# Mutating a two-helix minibinder against a response regulator receiver protein

The target was a response regulator receiver protein from Chthoniobacter, possibly one domain of a larger protein. All structures and binding effects described here were computed, and none was measured.

Target sequence: MPTTILSPRASTAARTFRILAVDDDPNSTLLTKIALERTGRFAVCEVNDPHAAAAAARLFGPDLVVMDVDMPRLDGRAAALLIQSIAGLEEVPVLFVTSLIPEGTAASRNAFGWHGPLEKPVSPKRLARAIDHILQHGVLDS

Starting design: MSEELRRKIRLFLRRAEMMLEMLEEAVERGVDPEEVLRLAREMGQALREEADRLREQARREEEEEEEEQ

Computed backbone of the complex, before any changes:
């Protein structure tokens, strides 16, 4: 009798979510890509020039954007607004990360699909959990 | 007008408002005027493209209502 039994839970998860990671620090986006793709559930596109983020989003079609707020050449909030102006991405969720102390954000989350911010450094596990929560609850409206 | 279209228009208007606020902040912080104006042009183009899509959606919804009647 074969003792290798395929788990029933593994048979239902086939979707890979597309994540756009925007941060002017290429080490940050590379670590994010490695960590998330290791789970087998995400495909990550890195963007290190915030002025290229909207063009990259248009081509990549993300399910969620991880956005560094503190980019000197372009504020991450401006990049998020430009991305959310693209056809088909108007309600794409954006999860902000920042080195600043976060303030309450529930109202802005509801208004524009803006989430977080998460205070850096963000562990890979914490990041993946936040993304999963947003994808499961932030796009499921009644 | 459908509730979905109304919601999209509200989001569009709120997005435009936030873009303007960010441009004003950049001016107050002394950002190079050329960079402020370049961003303003990019935001303006994005808003125009979104408005065009919303106008087209409104036209399609009107046509669908006429066909159902």
């Amino acid at each position: 009798m074969p003792t290798t039994i395929l788990s029933p839970r593994a048979s239902t998860a086939a979707r890979t979510f597309r994540i756009l990671a925007v941060d002017d620090d290429p080490n940050s986006t590379l670590l994010t890509k490695i960590a998330l793709e290791r789970t087998g559930r995400f495909a990550v596109c890195e963007v290190n020039d915030p002025h290229a983020a909207a063009a990259a989003a248009r081509l990549f079609g993300p399910d969620l954007v991880v956005m560094d707020v503190d980019m000197p050449r372009l504020d991450g909030r401006a990049a998020a607004l430009l991305i959310q102006s693209i056809a088909g991405l108007e309600e794409v969720p954006v999860l902000f990360v920042t080195s600043l102390i976060p303030e309450g954000t529930a109202a802005s989350r509801n208004a524009f699909g803006w989430h977080g911010p998460l205070e850096k450094p963000v562990s890979p596990k914490r990041l993946a959990r936040a993304i999963d929560h947003i994808l499961q609850h932030g796009v499921l409206d009644s | 007008m459908s509730e979905e279209l109304r919601r999209k228009i509200r989001l569009f208007l709120r997005r435009a408002e936030m873009m303007l606020e960010m441009l004003e902040e950049a001016v107050e912080r002394g950002v190079d005027p050329e960079e402020v104006l370049r961003l303003a042009r990019e935001m303006g183009q994005a808003l125009r493209e979104e408005a065009d899509r919303l106008r087209e959606q409104a036209r399609r919804e009107e046509e669908e209502e006429e066909e159902e009647q």

The 69-residue starting design laid two helices against the target. From helix 1, Met18, Met19 and Met22 covered a largely nonpolar patch that included the target's Ala78, Leu81 and Phe112, while Arg7 and Glu25 formed salt bridges with the target's Glu91 and Arg77. Helix 2 ran from the target's Leu74 past Leu82 to the loop bearing Ala87 and Glu90. Each mutant was built on the running best and compared with it.

## The central helix of the site and its flanks

The M22I mutant was predicted to bind more tightly than the starting design. In binder helix 1, Met22 had packed against the target's Asp75, Arg77 and Ala78, and isoleucine kept the latter two. Its compact, less flexible side chain may have fitted better beside the small alanine. M22I was carried forward.

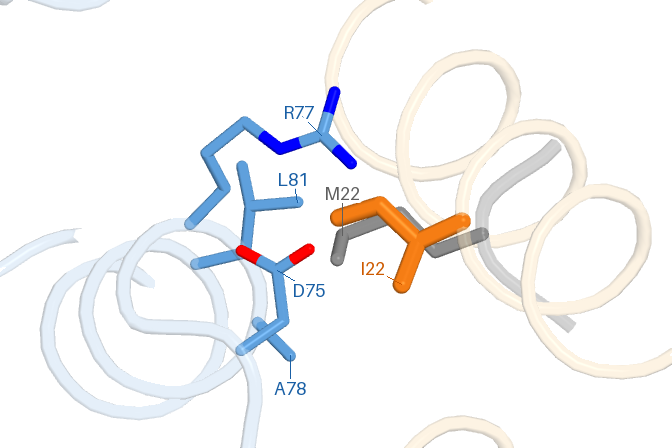
M22I near target Asp75, Arg77, Ala78 and Leu81, with the old side chain gray, the new one orange and target residues blue. Each close-up shows one of several predicted models, with close polar atoms joined by dashes; the discussion ignores those that don't recur across predictions.

Under R15L, E21V and E50Q together, predicted affinity fell sharply. Arg15, in helix 1, had packed on the target's Leu81 and Gln84 and hydrogen-bonded to the Glu90 backbone. Leucine, whose side chain cannot donate a hydrogen bond, kept only Gln84. Binder positions 21 and 50 made little contact before or after, so Leu15 was the likeliest cause, though it was not tested alone.

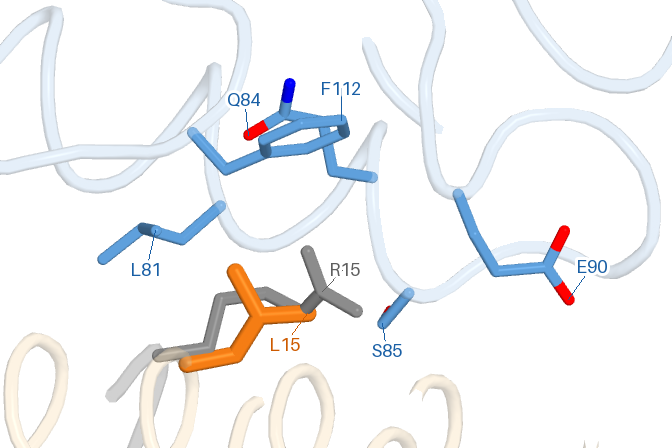
R15L near target Leu81, Gln84, Ser85, Glu90 and Phe112.

Calculations indicated that L39Y disfavored complex formation. Leu39, in binder helix 2, had rested on the target's Leu74, and tyrosine additionally reached His51, Asp75 and Ala78. A bulky, polar-tipped ring may have fitted awkwardly here, but the contacts alone did not explain the loss.

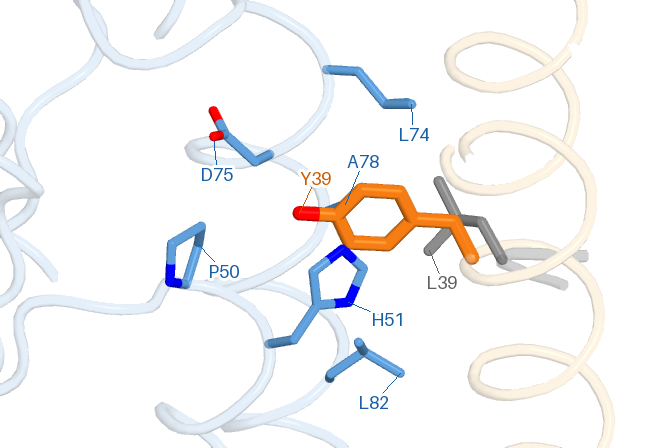
L39Y near target His51, Leu74, Asp75 and Ala78.

I22D was likely to be very detrimental to binding, relative to the running best. Aspartate gained a salt bridge with the target's Arg77 but lost the packing on Ala78. The ion pair apparently could not repay the cost of placing a charge where a nonpolar side chain had sat.

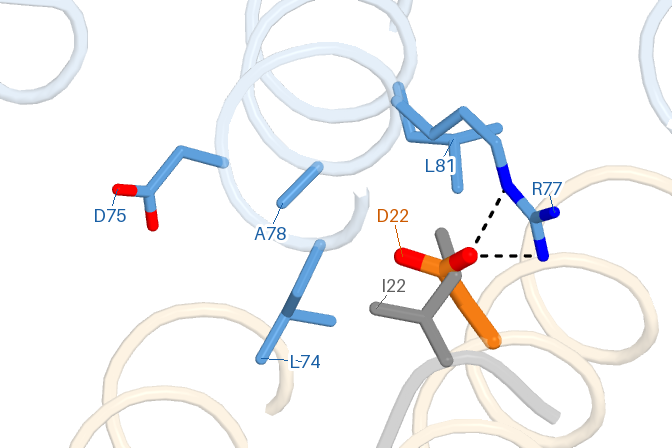
I22D near target Asp75, Arg77 and Ala78.

## The rim of the interface

If L11E, R38F and R53H were introduced together, binding was expected to weaken greatly. In helix 1, Glu11 only grazed the target's Ala111, on which leucine had packed. In helix 2, Phe38 gained packing on the target's His51, while His53 kept Ala87 but lost arginine's salt bridge with Glu90 and hydrogen bond to the Ser85 backbone. The losses at either 11 or 53 could have been responsible.

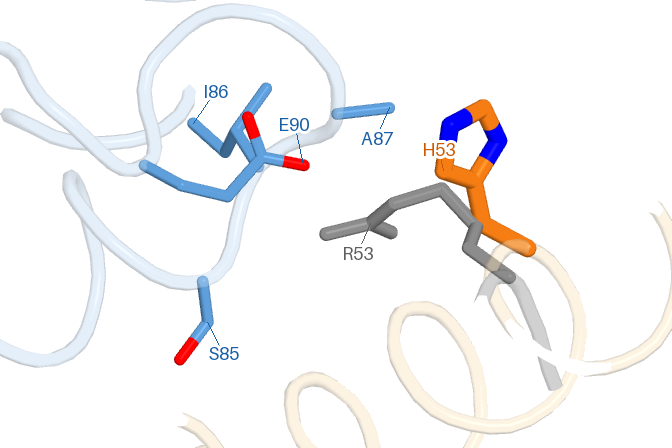
R53H near target Ser85, Ala87 and Glu90.

R38H alone produced modelled binding about equivalent to the running best. Arg38 had only brushed the target's His51, and histidine made no lasting contact, suggesting a peripheral position. The binder's Glu42 also lost its packing on the target's Leu82 at no evident cost. Arg38 was retained.

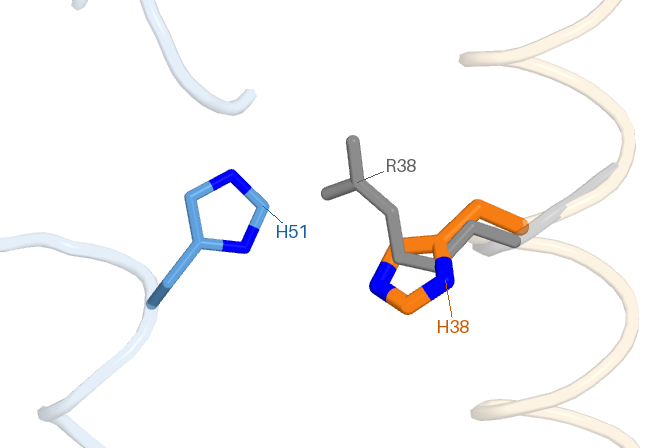
R38H near target His51.

The mutant combining K8R, E25T and L39I was predicted to bind far less tightly. Arg8, in helix 1, gained only a glancing contact with the target's Glu90, and Ile39 still packed on Leu74. Thr25 gave up the salt bridge with the target's Arg77, and the binder's Met18 slipped off Leu81. The missing salt bridge was a plausible but unisolated cause.

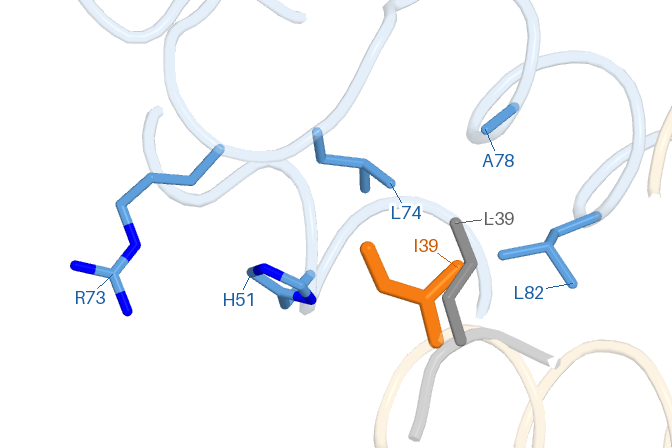
L39I near target His51, Leu74, Ala78 and Leu82.

Under E42Y, computed affinity went down. Glu42, in helix 2, had packed on the target's Leu82, which tyrosine scarcely reached, and the binder's Glu50 came close to the like-charged target Glu90. Since R38H had shed the Leu82 contact harmlessly, that loss was at most a partial explanation.

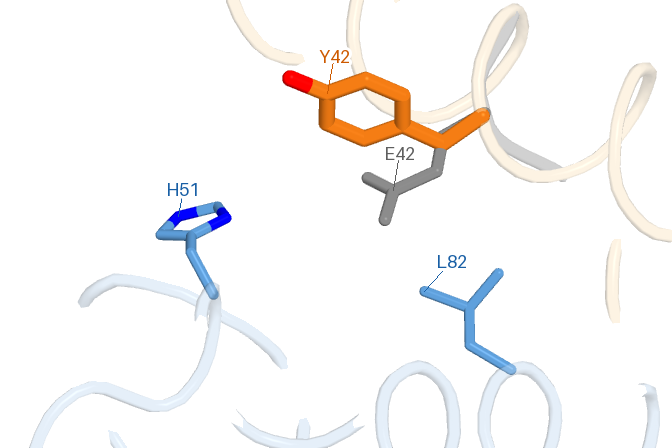
E42Y near target His51 and Leu82.

## The surface around target Leu81, Ser85 and Phe112

Calculations indicated that K8Q, R14E and M43I together disfavored complex formation. Binder position 8 stayed clear of the target, and Glu14, in helix 1, packed on Phe112 as arginine had. In helix 2, Ile43 lost methionine's contact with the target's Ala78 and only skimmed Leu82. The lost packing or the charge reversal at 14 might have mattered.

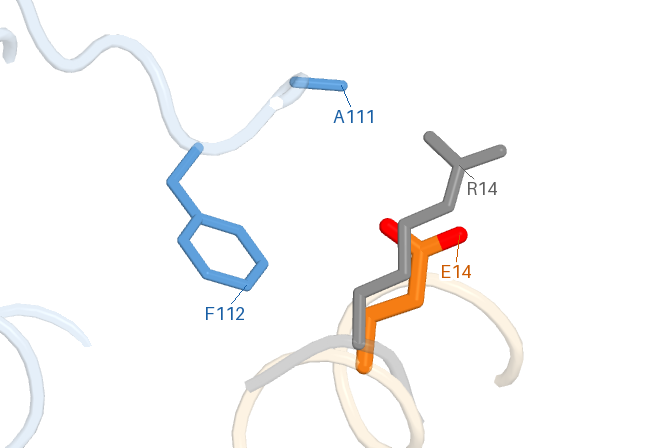
R14E near target Ala111 and Phe112.

M19W was likely to be neutral for binding. In helix 1, tryptophan extended methionine's contact with the target's Leu81 to Ala78 and Leu82. However, the binder's Arg15 stopped packing on Gln84 and its Leu39 on Leu74, so gains and losses may have cancelled. Met19 stayed.

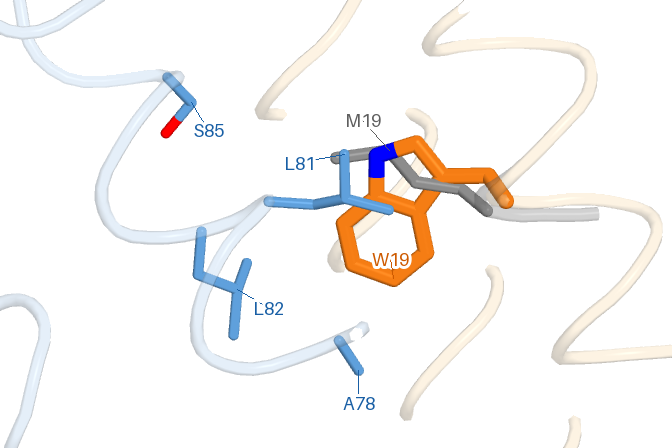
M19W near target Ala78, Leu81 and Leu82.

If R15K was introduced, binding was expected to improve. Lysine kept arginine's packing on the target's Leu81 and hydrogen bond to the Glu90 backbone. It also packed on Phe112 and traded packing on Gln84 for a hydrogen bond to that residue's backbone. A slimmer chain could plausibly lie along the nonpolar surface while its amine reached both carbonyls, which leucine could not do. R15K joined M22I in the running best.

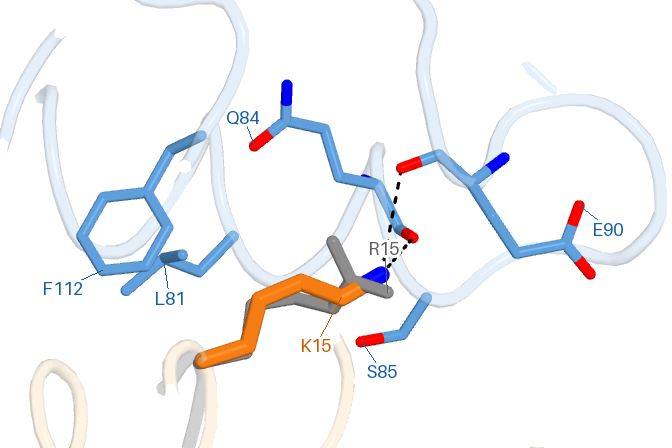
R15K near target Leu81, Gln84, Glu90 and Phe112.

E21K, V36T and E50Y together produced tighter modelled binding. Binder positions 21 (helix 1) and 36 (helix 2) had no stable target contact before or after. In helix 2, Tyr50 packed on the target's Ser85 and Glu90, which glutamate had only grazed. A neutral ring probably suited this acidic neighborhood better, although its contribution was not isolated. All three mutations were carried forward.

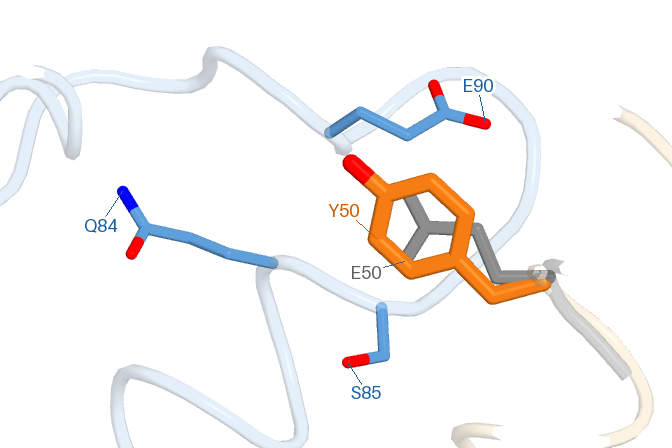
E50Y near target Gln84, Ser85 and Glu90.

## The target surface beneath helix 1

The mutant carrying L11K, I22Y and Y50K was predicted to bind far less tightly than the running best. It replaced binder residues that had packed on the target's Glu91 and Phe112 (Leu11), Arg77 and Ala78 (Ile22), and Ser85 and Glu90 (Tyr50). The complex could not be modelled reliably, leaving no new contacts to interpret.

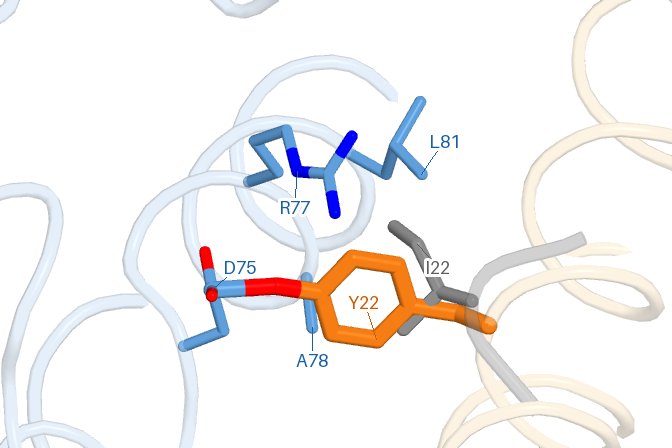
I22Y near target Asp75, Arg77, Ala78 and Leu81.

Under L11A, I22M and Y50E, predicted affinity dropped steeply. Met22 resumed its original contacts, Glu50 again made only marginal ones, and the short Ala11 hardly reached the target's Phe112. The binder's Lys15 also lost its hydrogen bond to the Glu90 backbone. Methionine had already proved less favorable at 22, and the thinner packing at 11 and 50 probably added to the loss.

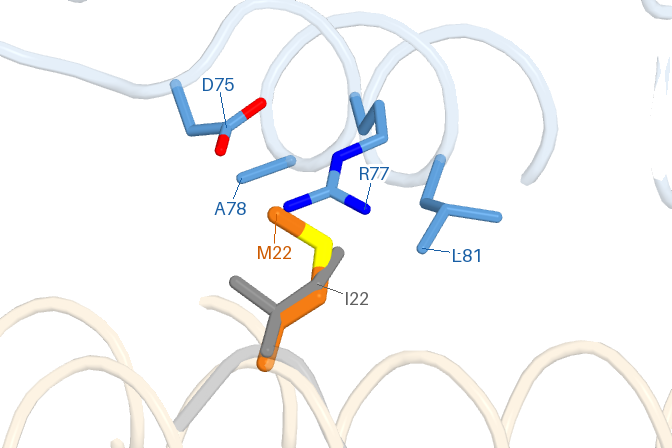
I22M near target Asp75, Arg77 and Ala78.

Calculations indicated that R14G, M18F and I22V, all in helix 1, strongly disfavored complex formation. Gly14 lost most of arginine's contact with the target's Ala111 and Phe112, and glycine also tends to destabilize helices. Phe18 kept Phe112 and reached Arg77, Arg109 and Trp114 but left Leu81, while Val22 lost Ala78. Uncovering the center of the patch may have outweighed the new contacts.

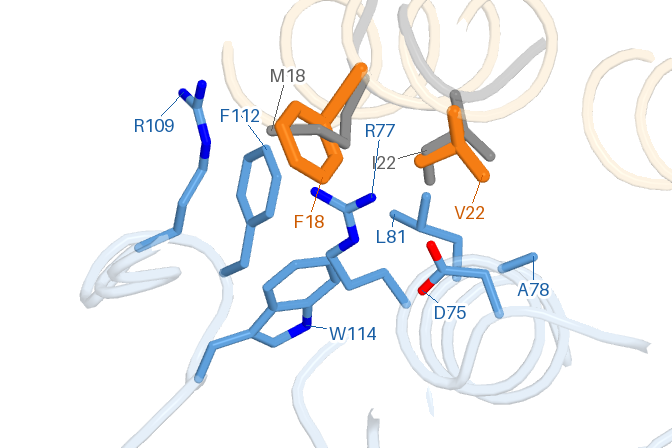
M18F and I22V near target Arg77, Ala78, Leu81, Arg109, Phe112 and Trp114.

M19L was likely to be detrimental to binding. Leucine made only faint contact with the target's Leu81, although the binder's Met43 picked up Leu81 and Leu82. Because methionine and tryptophan both reached Leu81 and fared alike, position 19 seemed to need a long side chain.

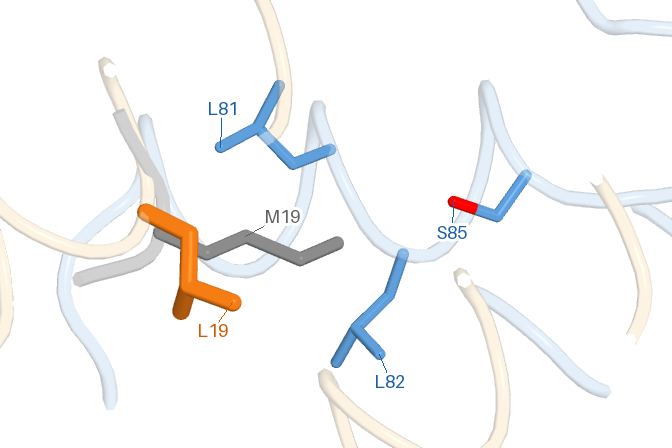
M19L near target Leu81, Leu82 and Ser85.

If R14H was introduced, binding was expected to stay about the same. Histidine lost the target's Ala111 but still packed on Phe112, suggesting that neither the Ala111 contact nor a full positive charge was essential. Arg14 was kept.

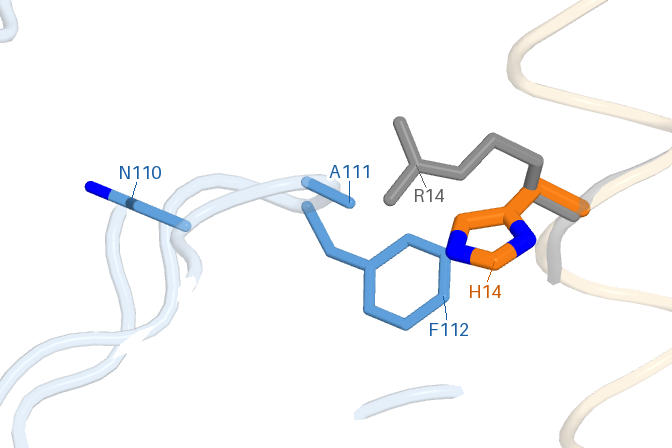
R14H near target Asn110, Ala111 and Phe112.

## The interface as a whole

The best design overall carried R15K, E21K, M22I, V36T and E50Y. Its interface was modelled with confidence, and it was predicted to bind far better than the starting design.

Final design: MSEELRRKIRLFLRKAEMMLKILEEAVERGVDPEETLRLAREMGQALREYADRLREQARREEEEEEEEQ

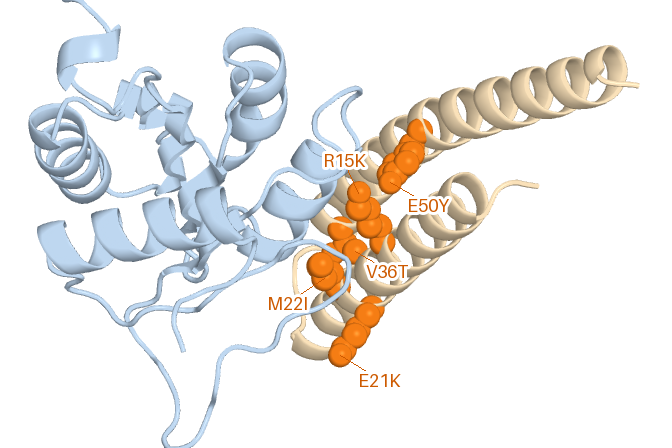
The final complex, with the target pale blue, the binder pale orange and side chains that differ from the start as orange spheres.

The predictions favored close nonpolar coverage of the target's Ala78 and Leu81, with isoleucine at binder position 22 and a far-reaching side chain such as methionine at 19. At 15 they favored lysine, which combined packing with hydrogen bonds to the target's backbone. Leu39 and Glu42 were preferred to tyrosine, whereas positions 14 and 38 tolerated histidine.

Evidence from combined mutations was less certain. It supported tyrosine at binder position 50, packing by Leu11, Met18 and Met43, and the salt bridges from Glu25 to the target's Arg77 and from Arg53 to its Glu90. The predictions argued against a negative charge at 22, a shorter side chain at 19, and added bulk merely to touch more of the target.